# Side-chain choices for a minibinder against a phage XkdN-like protein

This site on the phage XkdN-like protein from Peptoniphilus mixes nonpolar and charged side chains across helices, strands and loops. A binder has to cover the nonpolar surface while leaving nearby charges either paired or open to water. The starting design is a 64-residue minibinder that meets the site with two helices and a loop.

Target sequence: MEKNLNYFMPEVAKGKRENFEIVVSDRFVDEDGNPVAWTFRLLSAKEIDDLKNAAIVKKNKSLLKVDTKKLIVDTISETIIYPNLKSEELQNAYGAMNISELLDKMLEGREYERFTDKLMKAQGFMDDPDVIIGDAKN

Starting binder sequence: DLKGIEFNEEEEKEIKEFLKEVYEKIEYYRGAGDEIKTNFYKMLFNFYFSLFRKYLKWKKEKNQ

The two are predicted to dock like this:
Amino acid sequence: MEKNLNYFMPEVAKGKRENFEIVVSDRFVDEDGNPVAWTFRLLSAKEIDDLKNAAIVKKNKSLLKVDTKKLIVDTISETIIYPNLKSEELQNAYGAMNISELLDKMLEGREYERFTDKLMKAQGFMDDPDVIIGDAKN
Amino acid sequence: DLKGIEFNEEEEKEIKEFLKEVYEKIEYYRGAGDEIKTNFYKMLFNFYFSLFRKYLKWKKEKNQ
């Protein structure tokens, strides 16, 4: 049977991918005029599951609904490393009381739409249904 | 588990019908070249499919 676990030991295995960047908006530039990318960490499978569960809207007499806005905002909140969207200084500068309001004031609607598309895709929320269905059969 | 969320037979049927509609929307927007809408409906499918699978697993374990 299977006996050799050496390839899977943490001291031997290659490190997991940790962080990735997204240029959310060309309007935030450094001293040289280059857009400053936002940095995000990757979610674990457990964290993804927890975020999905937290976004469920329980209904008394209707079909169960998902709050996709909450899912996206919570994902941003849990994964953002830079800039610090929880910074009181930054939120106060935009007159915002929370991350959702801050993003609404920092970004144009099309910037938010494209950014969240990239983020949610990178985090694994957008797998093709044929792949998802195929994996369930196995 | 589903954390206190339980589906009855009517809700199960509605979820299956919704998943079919979402799948059709994915195919429609993919054909139209609308990547953002395609990805949005993929996210919806992923979410609802995951939820439906957890419900079926819970239902099977409860009935055994």

All structures here are models, so every effect on binding is a prediction rather than a measurement. Mutations are always in the binder, and each mutant is built on and compared with the working design, the best sequence up to that point.

## 1. I15L

I15L, in helix 1, leaves predicted affinity about the same and is not kept. Isoleucine only grazes target L63, whereas leucine rests against it. Binder F40 also gains contact with target T68, while binder L51 loses target I56, a rearrangement with no evident net benefit.

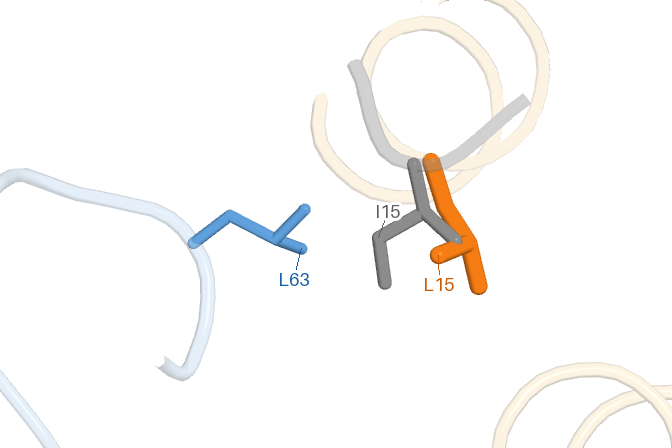
I15L beside target L63, with the old side chain in gray, the new one in orange and the target residue in blue. Throughout, dashed lines are the polar contacts of just the one model drawn; a bond that most other predictions lack is treated as absent in the text.

## 2. N39Y

N39Y, in helix 2, is computed to be strongly unfavorable. Asparagine hydrogen-bonds to target D117 and lies against target M126. The mutant cannot be placed reliably on the target, so its contacts are unknown, but a bulky ring probably does not fit where the small amide sits. N39 stays.

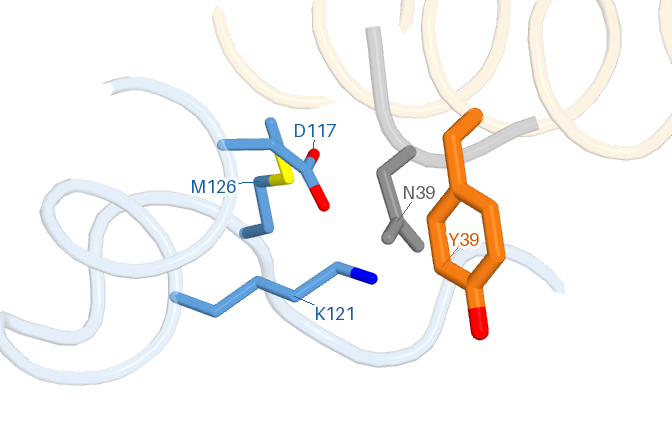
N39Y with target D117, K121 and M126.

## 3. E11L

E11L, in helix 1, is predicted to improve binding and enters the working design. Glutamate hardly reaches target S62, while leucine meets target L64, plausibly a better match for this nonpolar stretch of strand. Other contacts shift too: binder L2 gains target N53 and I56, and binder F40 gains target T68. Binder F47 loses target A55 and L71, and binder L51 loses target I56.

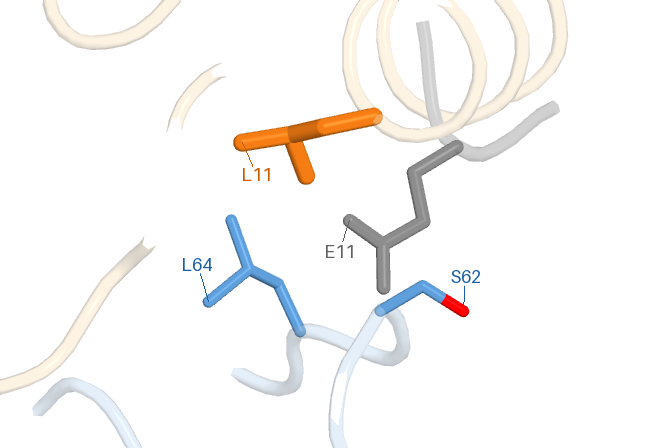
E11L with target S62 and L64.

## 4. F47S

With F47S, in helix 2, predicted affinity is much lower, and the mutation is dropped. Phenylalanine lies against target K52, I56 and V66; with serine, the binder's placement is uncertain. A small hydroxyl side chain likely fails to cover the nonpolar surface these residues present.

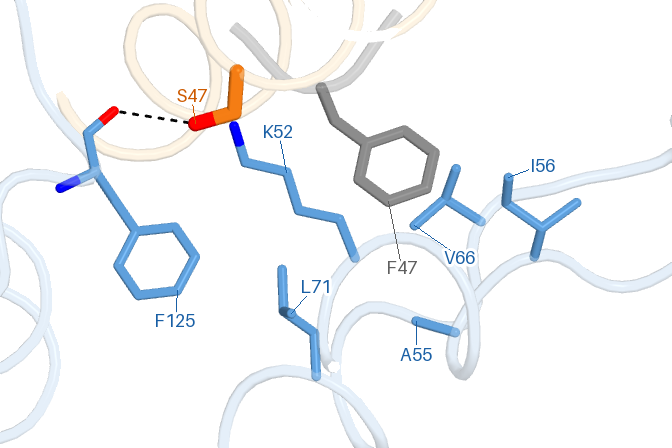
F47S with target K52, A55, I56, V66, L71 and F125.

## 5. F49Y

F49Y, in helix 2, is computed to be neutral, so the working design stands. Phenylalanine touches target I132, I133 and A136. Tyrosine keeps the isoleucines but loses A136, and binder L2 parts from target I56. The ring common to both side chains seems sufficient for this patch.

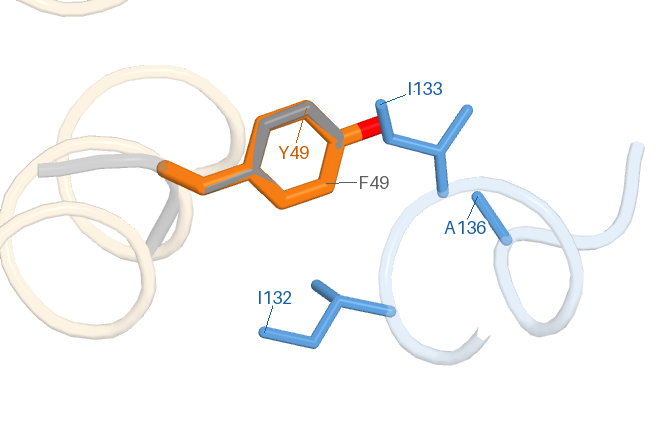
F49Y with target I132, I133 and A136.

## 6. F40A

F40A, in helix 2, is predicted to impair binding and is not carried forward. The phenyl ring leans on target T68, whereas alanine only brushes target M126. A methyl group is presumably too short to replace the surface that the ring covers.

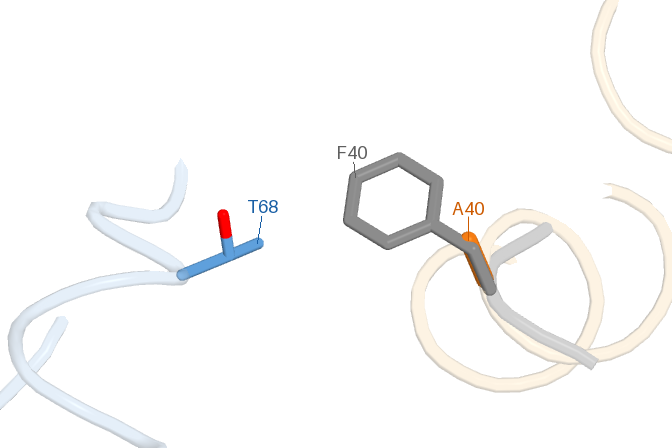
F40A beside target T68.

## 7. M43I

Predicted affinity is far lower with M43I, in helix 2, so methionine stays. It reaches target T68, L71, M120 and F125, while isoleucine contacts only F125 and M126. The shorter, β-branched side chain probably cannot follow the flexible methionine into this pocket.

Binder E27 and E35 also come near the like charges of target D130 and D117, respectively, which may add to the cost. Packing is lost between binder K42 and target D128, and between binder L2 and target I56.

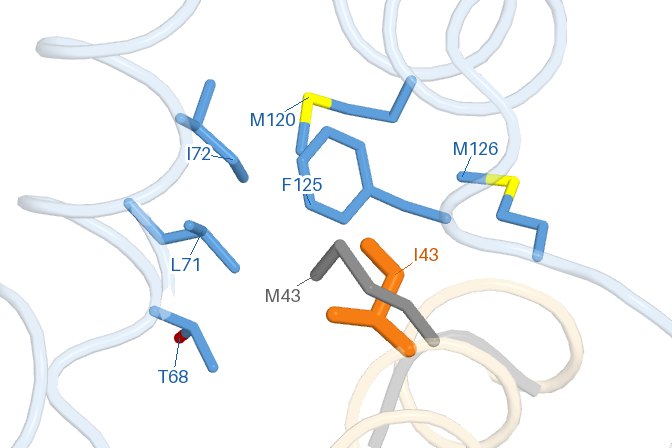
M43I with target T68, L71, I72, M120, F125 and M126.

## 8. F18I

F18I, in helix 1, is computed to be favorable and joins E11L in the working design. Phenylalanine has no consistent contact with the target. Isoleucine just reaches target L64, and binder I15 now settles against that leucine too. So light a direct contact hardly explains the gain; the smaller side chain may let helix 1 sit better against the strand.

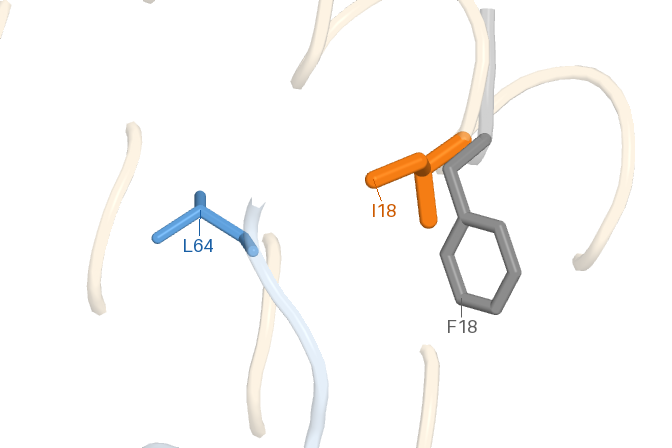
F18I beside target L64.

## 9. E14F

E14F, in helix 1, makes little difference to predicted binding and is set aside. Glutamate hydrogen-bonds to the backbone of target L64. Phenylalanine trades that bond for nonpolar contact with target L63 and L64, while binder I15 loses touch with L64. The gains and losses may cancel.

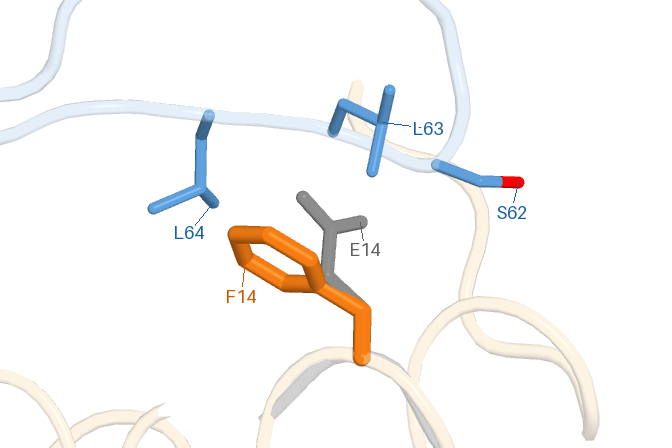
E14F with target S62, L63 and L64.

## 10. K3R

Predicted affinity is essentially unchanged by K3R, in the N-terminal loop, and lysine is retained. It skims target N53, A54, I56 and K58, whereas arginine, with the same charge, lies against N53. A hydrogen bond also appears between binder Y23 and target D130, without evident benefit.

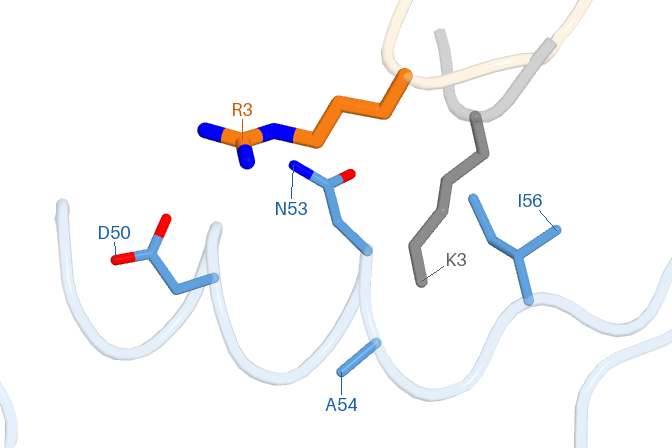
K3R with target D50, N53, A54 and I56.

## 11. F47R

F47R, in helix 2, is predicted to impair binding severely and is discarded. Phenylalanine contacts target K52, I56 and V66, but the arginine mutant yields no trustworthy bound arrangement. The likely problem is a positive charge forced onto nonpolar surface beside a target lysine.

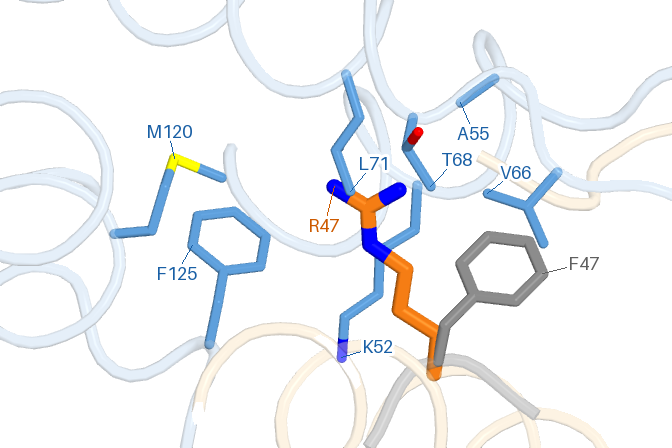
F47R laid onto the earlier design's pose, with target K52, A55, V66, T68, L71, M120 and F125.

## 12. K54N

K54N, in helix 2, is computed to be unfavorable, so lysine stays. It forms a salt bridge with target D49 and a hydrogen bond with target N53. Asparagine holds neither, probably for lack of both charge and reach. A new hydrogen bond from binder S50 to target K52 does not make up the difference.

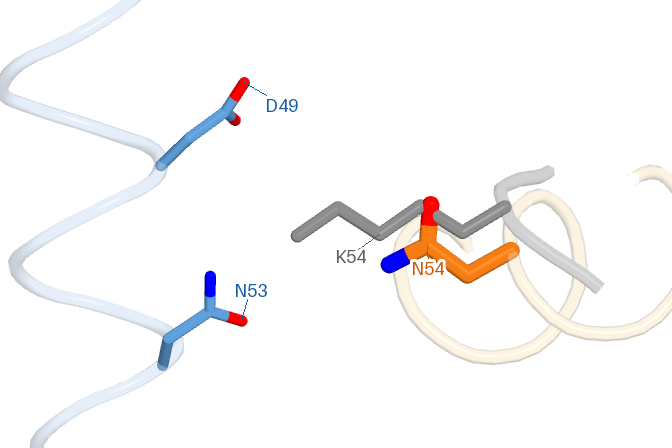
K54N with target D49 and N53.

## 13. F47V

With F47V, in helix 2, predicted affinity is higher, and the working design now carries it alongside E11L and F18I. Valine keeps the ring's contacts with target K52, I56 and V66. In addition, binder L44 meets target V66 and T68, and binder Y48 hydrogen-bonds to the backbone of target V66.

Taken with the serine and arginine mutants, this suggests that position 47 needs nonpolar character more than bulk. A compact hydrocarbon side chain may cover the patch while letting its neighbors come closer.

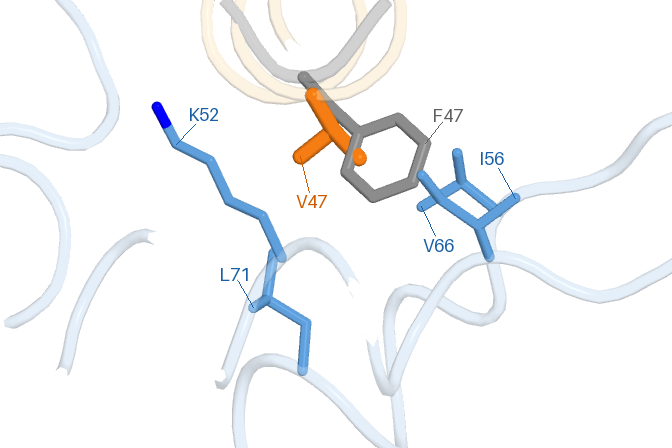
F47V with target K52, I56, V66 and L71.

## 14. L2I

L2I, in the N-terminal loop, has no clear effect on predicted affinity and is not adopted. Both isomers touch target N53, although binder I5 loses target I56 in the mutant. Where the side chain branches appears to matter little here.

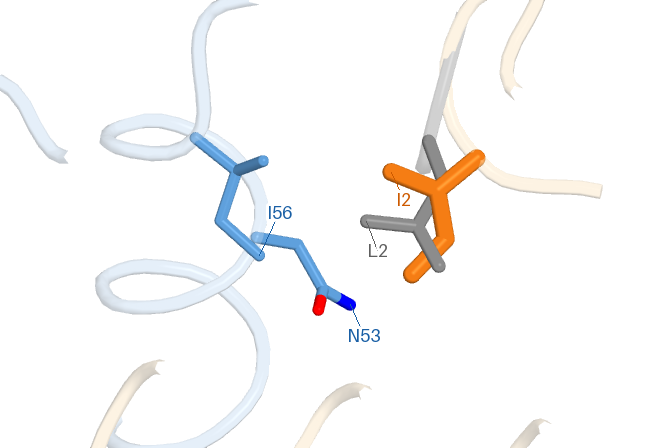
L2I with target N53 and I56.

## 15. F49Y

F49Y in helix 2, now in a design containing I18 and V47, is again computed to be neutral. This time tyrosine keeps all of phenylalanine's partners, target I132, I133 and A136, and binder L11 regains contact with target L64. The hydroxyl seems to add nothing in either background, and F49 stays.

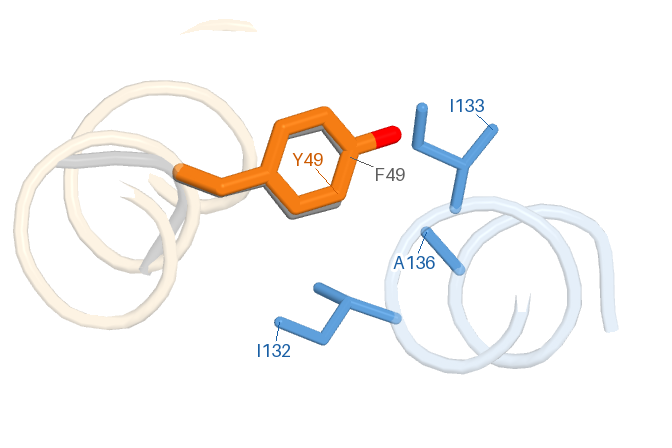
F49Y with target I132, I133 and A136.

## 16. R53E

R53E reverses a charge in helix 2 and leaves predicted binding about level, so it is not kept. Arginine lightly touches target I132 and A136, while glutamate rests on A136. Target L64 gains binder L11 but loses packing with binder I18 and Y48. Neither residue at position 53 forms a salt bridge with the target, which may explain the indifference to charge.

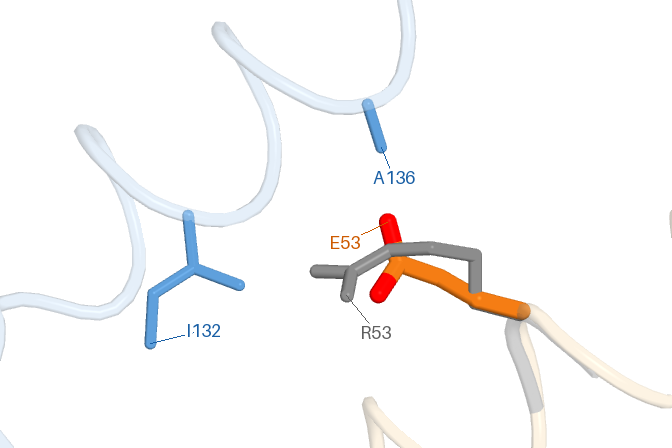
R53E with target I132 and A136.

## 17. E14S

E14S, in helix 1, is predicted neither to improve nor to impair binding, and the working design stands. Glutamate lies along target L63 and L64 and hydrogen-bonds to the L64 backbone. Serine merely grazes target S62, and binder I18 loses target L64. These losses do not explain the even result, though together with E14F it suggests that glutamate's hydrogen bond is dispensable.

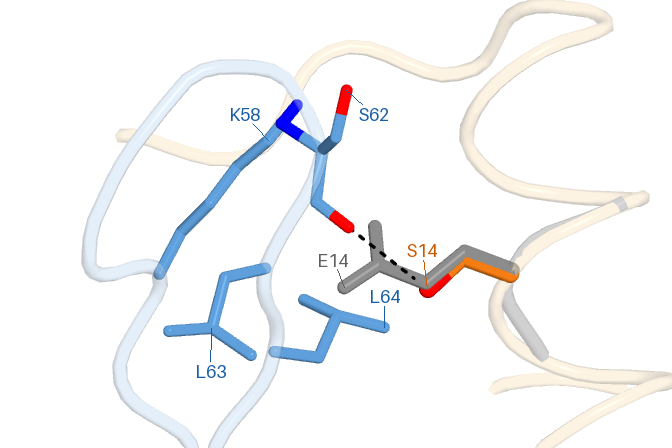
E14S with target K58, S62, L63 and L64.

## 18. F45W

Predicted affinity holds steady with F45W, in helix 2, and phenylalanine is retained. The larger ring keeps target P129 and I133 and adds I132, while binder M43 gains target M126. Possibly offsetting this, binder I5, L44 and N46 lose their packing with target I56, T68 and F125, respectively.

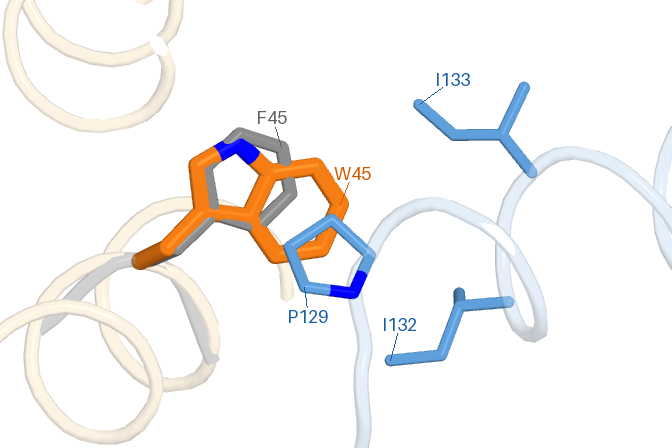
F45W with target P129, I132 and I133.

## The resulting design

The best design in the series carries E11L, F18I and F47V, and its predicted affinity is much higher than that of the starting design.

Final binder sequence: DLKGIEFNEELEKEIKEILKEVYEKIEYYRGAGDEIKTNFYKMLFNVYFSLFRKYLKWKKEKNQ

Its interface is modeled with confidence. Binder I18 contacts target L64, and binder V47 sits against target K52, I56 and V66. Binder L11 makes no firm contact in this model, and its contact with target L64 comes and goes among mutants, so its benefit may be partly indirect.

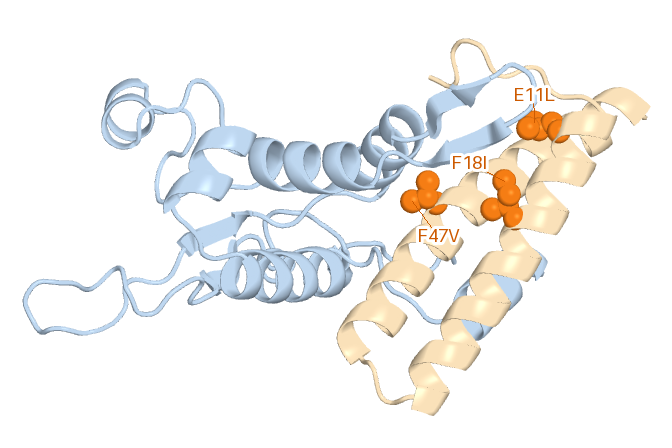
The whole final complex, with the target in pale blue, the binder in pale orange and the side chains that differ from the start as orange spheres.

## What this target wants from a binder

The predictions favor a nonpolar center on helix 2, with each side chain sized to its place. Binder position 43 prefers flexible methionine to isoleucine for reaching target T68, L71 and M120. Position 40 prefers phenylalanine to alanine, while position 47 prefers compact valine to phenylalanine. On helix 1, L11 and I18 are favored near target L64.

Around that center, the models favor polar side chains with matching partners: binder N39 for target D117, and binder K54 for target D49 and N53. They also show salt bridges from binder R30 and K42 to target D128 and from binder E35 to target K121, plus hydrogen bonds from binder N46 and Y48 to the target backbone, though no mutant tests these positions.

Binder positions 45 and 49 cover the target patch from P129 to A136 and accept the aromatic swaps tried. Positions 2, 3, 14, 15 and 53 likewise tolerate their substitutions without predicted gain. The changes that the predictions argue against are a polar or charged residue at 47, a bulky ring at 39, a shorter branched chain at 43, truncation at 40 and loss of the long, positive side chain at 54.